Student: The target is a bacterial antitoxin, or possibly one domain of it: MRDNELILEILHQIQESAQKVIQRFQIISKPNDFTDTSNGVEKMDAICMMLIVIGESLKKLDKLTDNDLLSKYPDIDWKKAKGMRDIITHHYADINADTVFFTCKRKIPDLLVTIQKIINDLKV

The starting design is an 88-residue minibinder: MSKAAKEAIEVIEKLNPEKSADEHLSALNEFSEIVKKVESPRERLELLEAMEEKLESLESPEASQVLWLLEGLIEQAEKELEEAEAAQ

Predicted structure:
Amino acid sequence: MRDNELILEILHQIQESAQKVIQRFQIISKPNDFTDTSNGVEKMDAICMMLIVIGESLKKLDKLTDNDLLSKYPDIDWKKAKGMRDIITHHYADINADTVFFTCKRKIPDLLVTIQKIINDLKV
Amino acid sequence: MSKAAKEAIEVIEKLNPEKSADEHLSALNEFSEIVKKVESPRERLELLEAMEEKLESLESPEASQVLWLLEGLIEQAEKELEEAEAAQ
């Protein structure tokens, strides 16, 4: 199996996870929606899990590509995106709903667009 | 300068490279609640950018872990300022 097929598999996993974040975020209109109901708390938990998956997949992609793929797409600060995985994994109980909210609102859509661009660039 | 803006600056000034990732997260949480009290969209953006500049200056892996979360707040503040200027 060629490296591009494995690279594309990881990229599709990131794309799917980012799409799931956006889907779960659709009913969240303000930060307190994450904390004020059990349904909102469940959405925040699912979103944080998907953010962890995204960060892990980015780390795998860098290893597989010897840091030579994501660096070509500087519109996303990949180091900061991977760093967020570490803080969520280890300090989940202390993460502020506002920061998750605005990460979903402002950062995840741009990540998804860039991942789609990378996938398209790698296809024949 | 408002009382909230002074409090936000004090949080920025206490940051240092010896803090753990958890301590940086706690500082970001405190900072973000204080900044909400700052009425000027331009001042809110300037404070958030100062926090980012400070965290980056520490050159610490632990400090860098909160930067993407902070950048979500910065992009929101940029949109708020843009909207306020358009309403003039």

Where do they meet?

Tutor: All structures and outcomes here are computed rather than measured, with effects on binding inferred from the modelled interfaces. The site is mostly helical. Binder helix 2 lies against target Ile87, His91, Asp94 and Ile95, while helix 3 offers glutamates to target Lys80. Helix 4 crosses target Met84, Thr99 and Phe102 and reaches the basic pair Arg106 and Lys107. Each variant is built on the running best and compared with it, beginning with the starting design.

Student: What does the binder replacement p.Gln76Met do?

Tutor: It is predicted to weaken binding greatly. Gln76, on helix 4, rests against target Phe102 and Arg106 and hydrogen-bonds to the arginine. Methionine is similar in length but lacks the amide, so that bond may matter. The variant has no reliable docked model in which to check this.

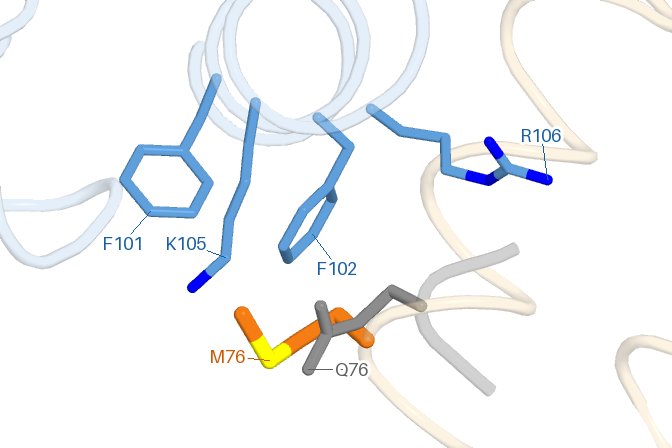
The p.Gln76Met replacement near target Phe102 and Arg106, with the old side chain gray, the new one orange and target residues blue. Each close-up shows one of several predicted models, with close polar atoms joined by dashes; only those that persist from model to model count as bonds in the text.

Student: And p.Leu25Tyr, on helix 2?

Tutor: Predicted affinity falls. Leu25 nestles against target Ile87, Asp94 and Ile95. Tyrosine keeps the isoleucines, trades Asp94 for His91 and hydrogen-bonds to the backbone of target Asn96. Elsewhere, binder Asn29 loses its bond to the target Asp94 backbone, binder Glu52 its salt bridge to target Lys80, and binder Gln65 its contact with target Asp86. Accommodating the ring seems to cost more than it gains.

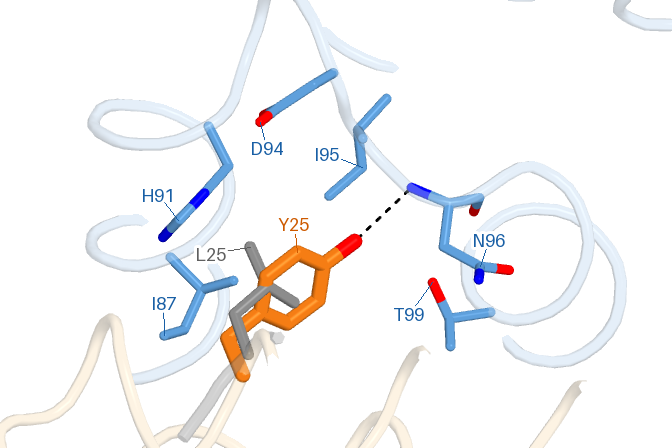
The p.Leu25Tyr replacement among target Ile87, His91, Ile95 and Asn96.

Student: What about p.Leu25Asn?

Tutor: This variant underperforms badly in silico, and its placement on the target is uncertain. Asparagine is close to leucine in size, but its polar amide is probably a poor partner for the target's isoleucines.

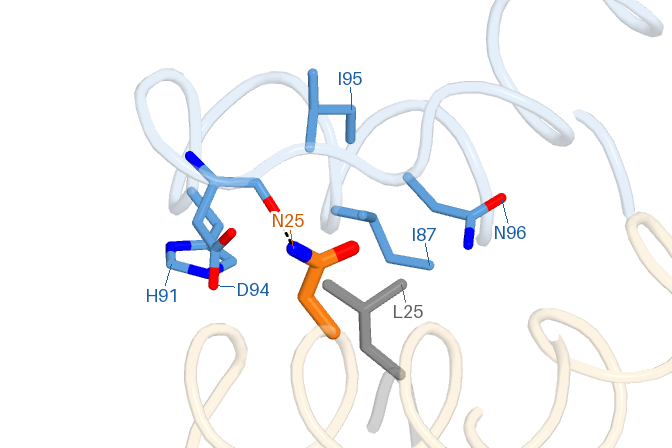
Target Ile87, Asp94 and Ile95 around p.Leu25Asn.

Student: How does p.Lys79Asp fare on helix 4?

Tutor: It is predicted to impair binding. Binder Lys79 lies against target Arg106. Aspartate keeps that contact and adds a salt bridge, while binder Gln76 gains a hydrogen bond to target Lys105. These apparent gains leave the result unexplained.

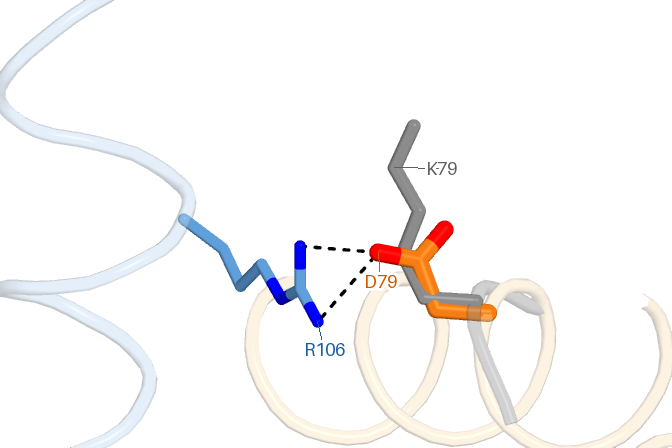
The p.Lys79Asp replacement beside target Arg106.

Student: Back on helix 2, what happens with p.Leu25Val?

Tutor: Predicted affinity falls steeply, and no dependable arrangement of the complex emerges. Valine is hydrophobic, but shorter and less suited to a helix. Taken with tyrosine and asparagine, it suggests that the patch at target Ile87 and Ile95 needs leucine's reach and shape as well as its nonpolar character.

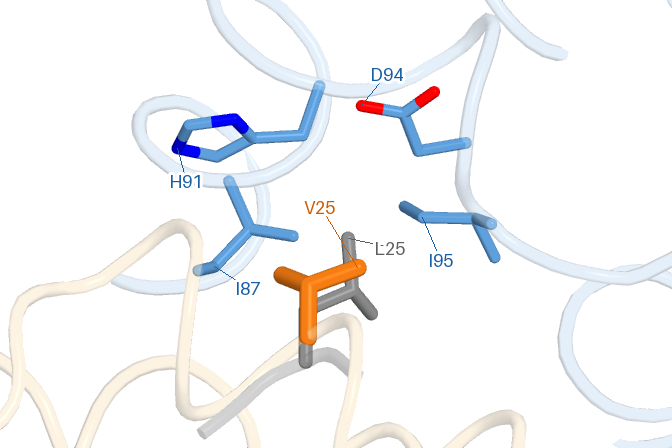
The p.Leu25Val replacement facing target Ile87, His91 and Ile95.

Student: What is the effect of p.Leu67Arg?

Tutor: It is predicted to impair binding severely. Leu67, on helix 4, touches target Lys80. The arginine variant cannot be placed with confidence, but a positive charge beside that lysine would plausibly repel it.

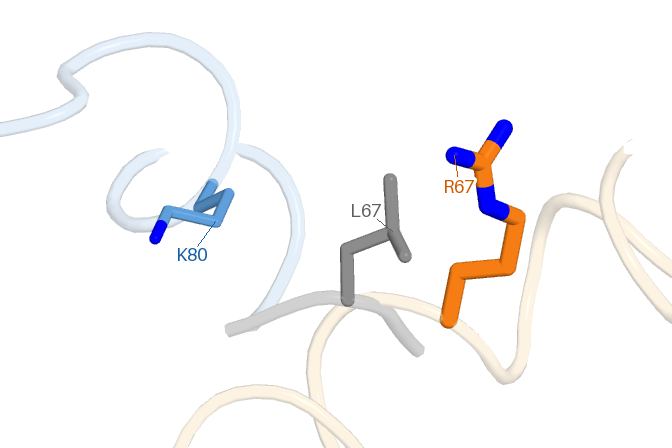
Target Lys80 next to p.Leu67Arg.

Student: And the same replacement nearby, p.Leu69Arg?

Tutor: It also underperforms by a wide margin in silico. Leu69 covers target Met84 and Thr99 from helix 4. Burying a charge on that largely nonpolar surface is probably costly, though the model is too uncertain to show where arginine goes.

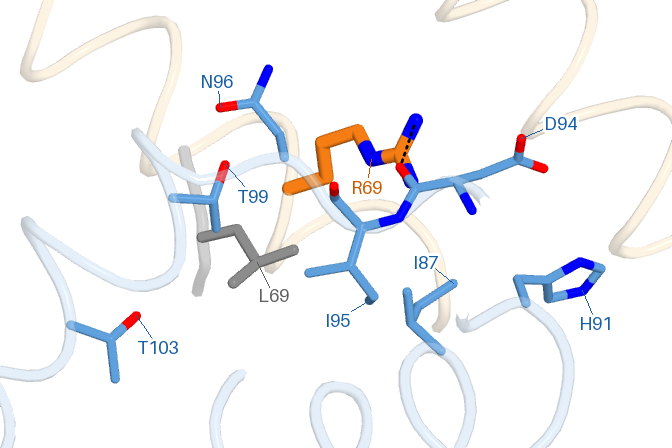
The p.Leu69Arg replacement with target Ile87, Ile95, Thr99 and Thr103.

Student: What comes of p.Ala21Leu?

Tutor: Predicted affinity drops sharply. Ala21, on helix 2, only grazes target Ile87 and His91, and the leucine variant has no trustworthy pose. A light contact need not mean spare room, and the larger side chain may crowd the interface.

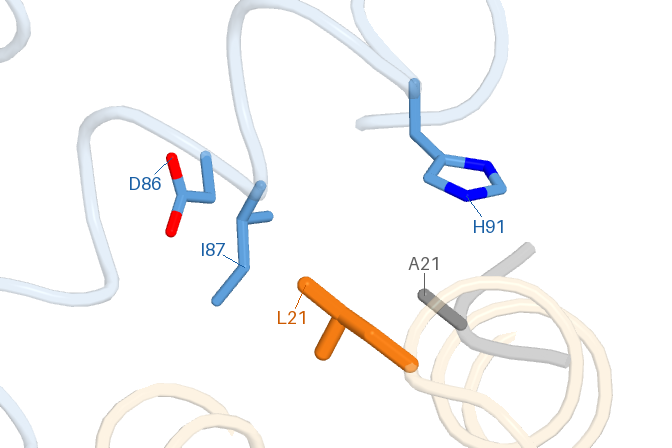
Target Asp86, Ile87 and His91 near p.Ala21Leu.

Student: And the reverse kind of change, p.Leu28Ala?

Tutor: It is predicted to weaken binding. Leu28, also on helix 2, makes only marginal contact with target Thr99, yet the docking becomes uncertain with alanine. Direct contacts explain little here, so perhaps leucine supports the binder's own fold.

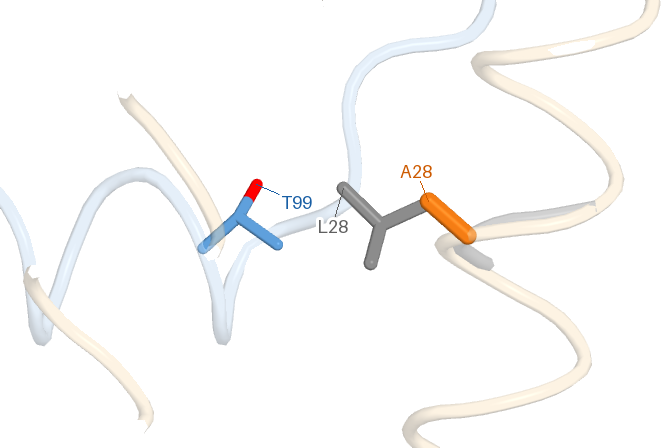
The p.Leu28Ala variant laid onto the earlier design's pose, near target Thr99.

Student: How about p.Trp68Gln?

Tutor: Predicted affinity falls a long way. From helix 4, Trp68 fits among target Lys80, Ala81, Met84, Thr103, Lys107 and Ile108. Glutamine yields no credible complex, presumably because a smaller, polar side chain cannot replace the broad ring in this pocket.

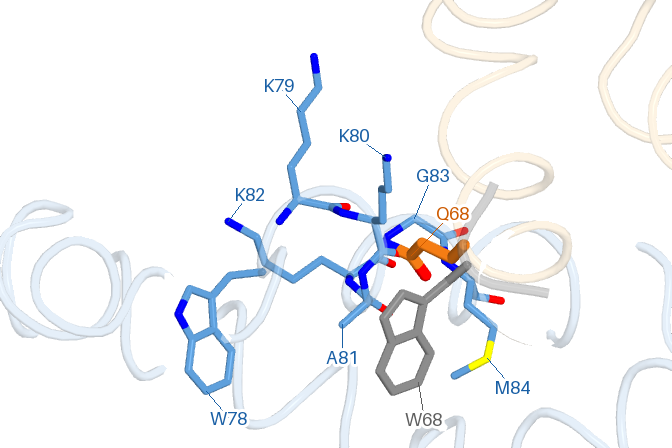
The p.Trp68Gln variant superimposed on the earlier design's pose, with target Lys80, Ala81 and Met84.

Student: On helix 3, what does p.Glu56Tyr do?

Tutor: It is predicted to weaken binding substantially. Glu56 forms a salt bridge with target Lys80, which neutral tyrosine cannot do. The new contacts are unresolved, but losing that charge pair is a likely cause.

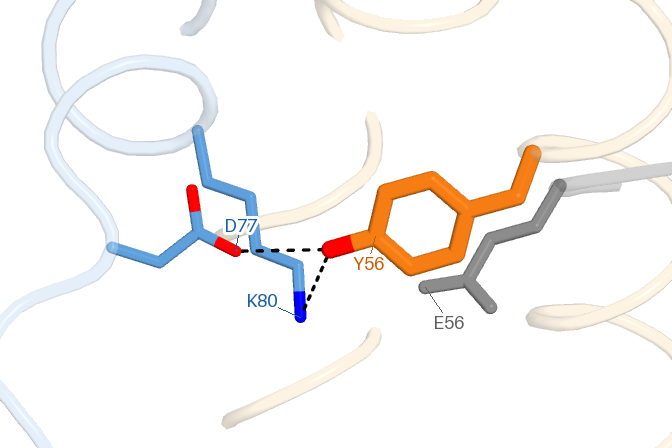
The p.Glu56Tyr replacement near target Asp77 and Lys80.

Student: What about p.Glu75Arg, on helix 4?

Tutor: It is predicted to strengthen binding, and the variant becomes the running best. Glu75 contacts target Arg106 and forms a salt bridge with Lys107, but it also sits near the target's negative Asp110. Arginine keeps only the Arg106 contact. Relief from repulsion may outweigh the lost bridge, even though no new one appears.

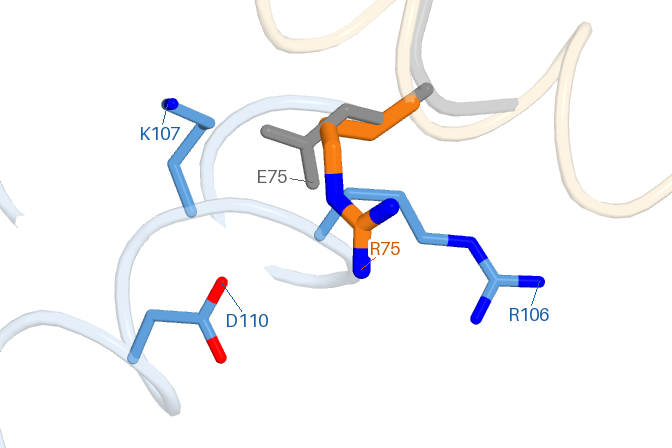
Target Arg106, Lys107 and Asp110 around p.Glu75Arg.

Student: With Arg75 in place, how does p.Glu52Trp do?

Tutor: It underperforms heavily in silico. Like Glu56, Glu52 reaches from helix 3 to form a salt bridge with target Lys80. Tryptophan removes the charge and adds bulk, and either could explain why the binder finds no well-defined position.

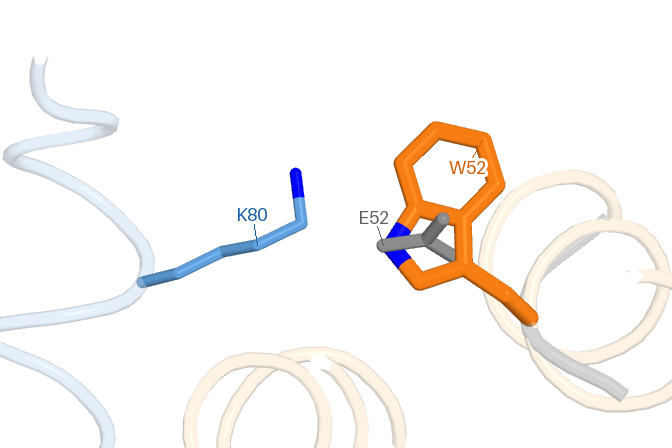
The p.Glu52Trp replacement beside target Lys80.

Student: And p.Trp68Glu?

Tutor: It is predicted to impair binding greatly, with no reliable bound structure. Target Lys80 and Lys107 border the tryptophan's pocket, but lysines have long hydrocarbon stems, and target Ala81 and Met84 are nonpolar. As with glutamine, the lost packing probably dominates.

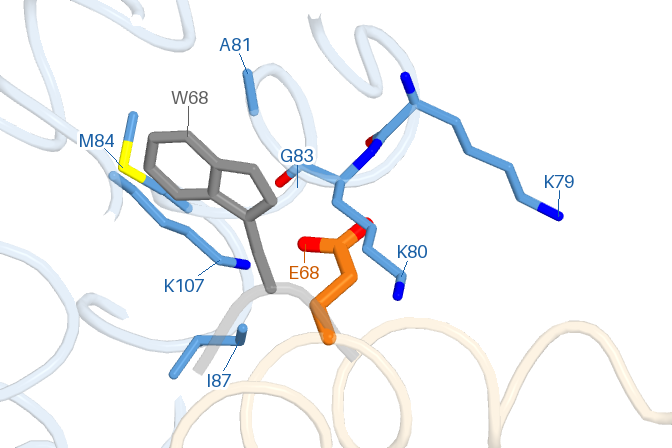
The p.Trp68Glu replacement among target Lys80, Ala81, Met84 and Lys107.

Student: What happens with p.Asp22Gln?

Tutor: Predicted affinity rises sharply, and Gln22 joins Arg75 in the running best. Asp22, on helix 2, leans on target His91. Glutamine preserves that contact and adds a hydrogen bond to target Asp94. Its longer, neutral side chain can donate a bond to a carboxylate that aspartate would tend to repel, which likely explains the gain.

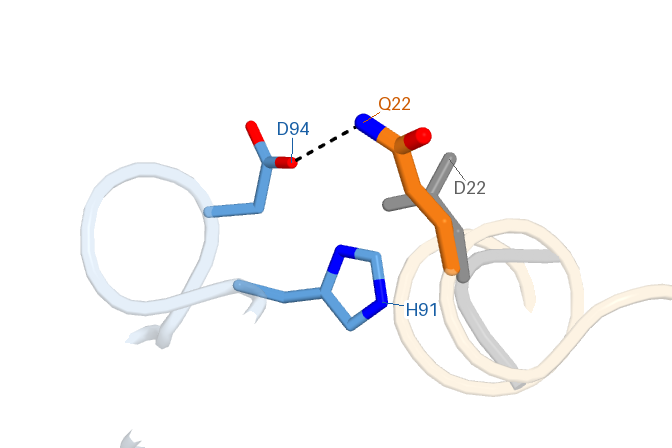
Target His91 and Asp94 alongside p.Asp22Gln.

Student: How does p.Lys79Glu compare with that design?

Tutor: It underperforms in silico. Glutamate touches target Arg106 just as lysine does, so the contacts offer no explanation. Both acids tried here fare worse despite the neighbouring positive charge, and binder Lys79 stays.

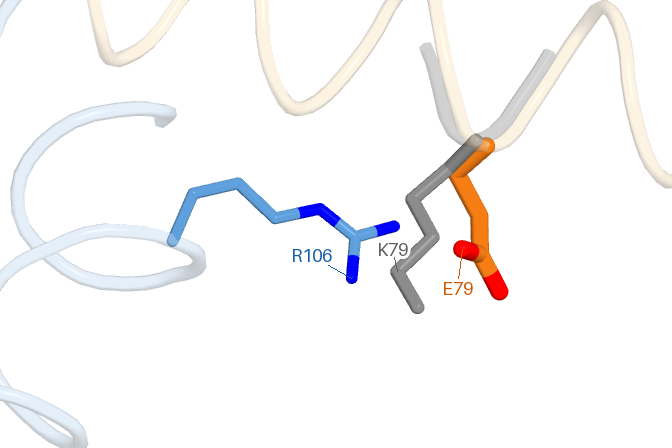
The p.Lys79Glu replacement next to target Arg106.

Student: What about p.Trp68Phe?

Tutor: It outperforms the running best in silico and is carried forward. Phenylalanine no longer reaches target Ile108 but still contacts Lys80, Ala81, Met84, Thr103 and Lys107. Unlike glutamine and glutamate, it retains a hydrophobic ring, and that smaller ring may settle into the pocket more easily than tryptophan's.

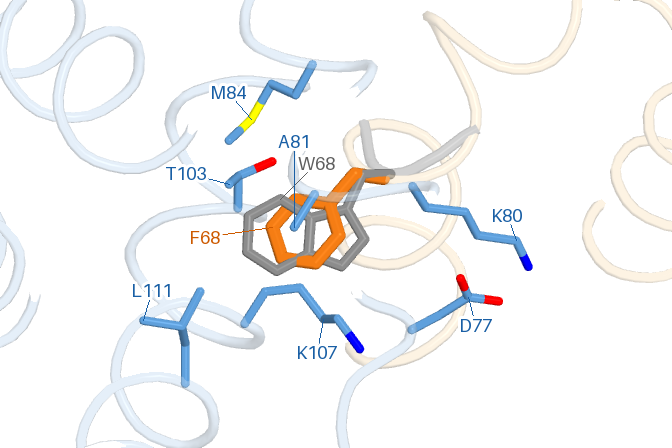
Target Lys80, Ala81, Met84, Thr103 and Lys107 surrounding p.Trp68Phe.

Student: And p.Ala21Gly?

Tutor: Predicted affinity falls, so Ala21 is kept. Both residues merely brush target Ile87 and His91, and the contacts do not distinguish them. Glycine may loosen helix 2, whereas alanine would support it without leucine's bulk.

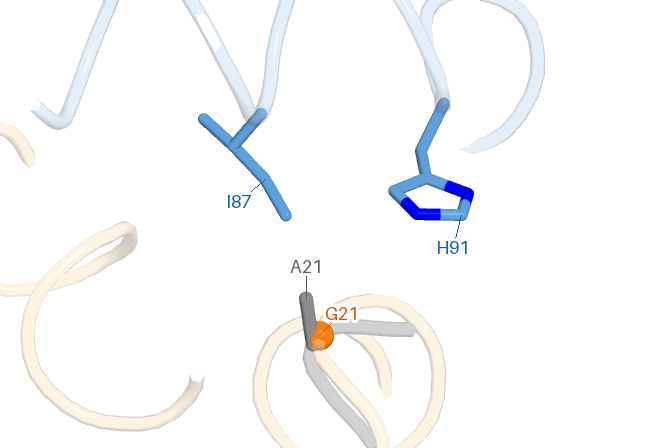
The p.Ala21Gly replacement near target Ile87 and His91.

Student: Which design ranks highest overall?

Tutor: The one carrying p.Asp22Gln/p.Trp68Phe/p.Glu75Arg. Its interface is modelled with confidence, and it is predicted to bind far better than the starting design. Its sequence is: MSKAAKEAIEVIEKLNPEKSAQEHLSALNEFSEIVKKVESPRERLELLEAMEEKLESLESPEASQVLFLLEGLIRQAEKELEEAEAAQ

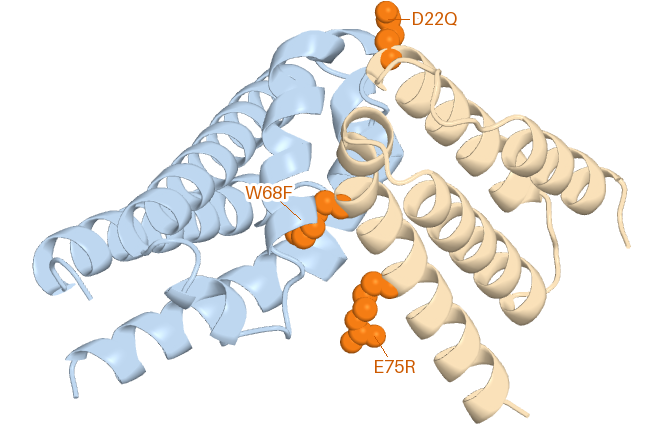
The whole final complex, with the target pale blue, the binder pale orange and the side chains that differ from the start as orange spheres.

Student: So what does this target want from a binder?

Tutor: The predictions favor a closely fitted hydrophobic centre. That means an aromatic ring at binder position 68, preferably phenylalanine, in the pocket by target Met84, with Leu69 beside it and Leu25 against target Ile87 and Ile95. Around target Lys80, they favor keeping binder Glu52 and Glu56 for charge pairing and Leu67 for packing. Glutamine suits positions 22 and 76, where it hydrogen-bonds to target Asp94 and Arg106 respectively. Arginine is preferred to glutamate at 75, near target Asp110, and binder Ala21, Leu28 and Lys79 are best retained.

They disfavor polar or charged replacements in the hydrophobic centre, resizing positions 21 and 25, and exchanging the helix 3 glutamates for aromatics. They also disfavor acids at 22, 75 and 79, even where an acid can form a salt bridge.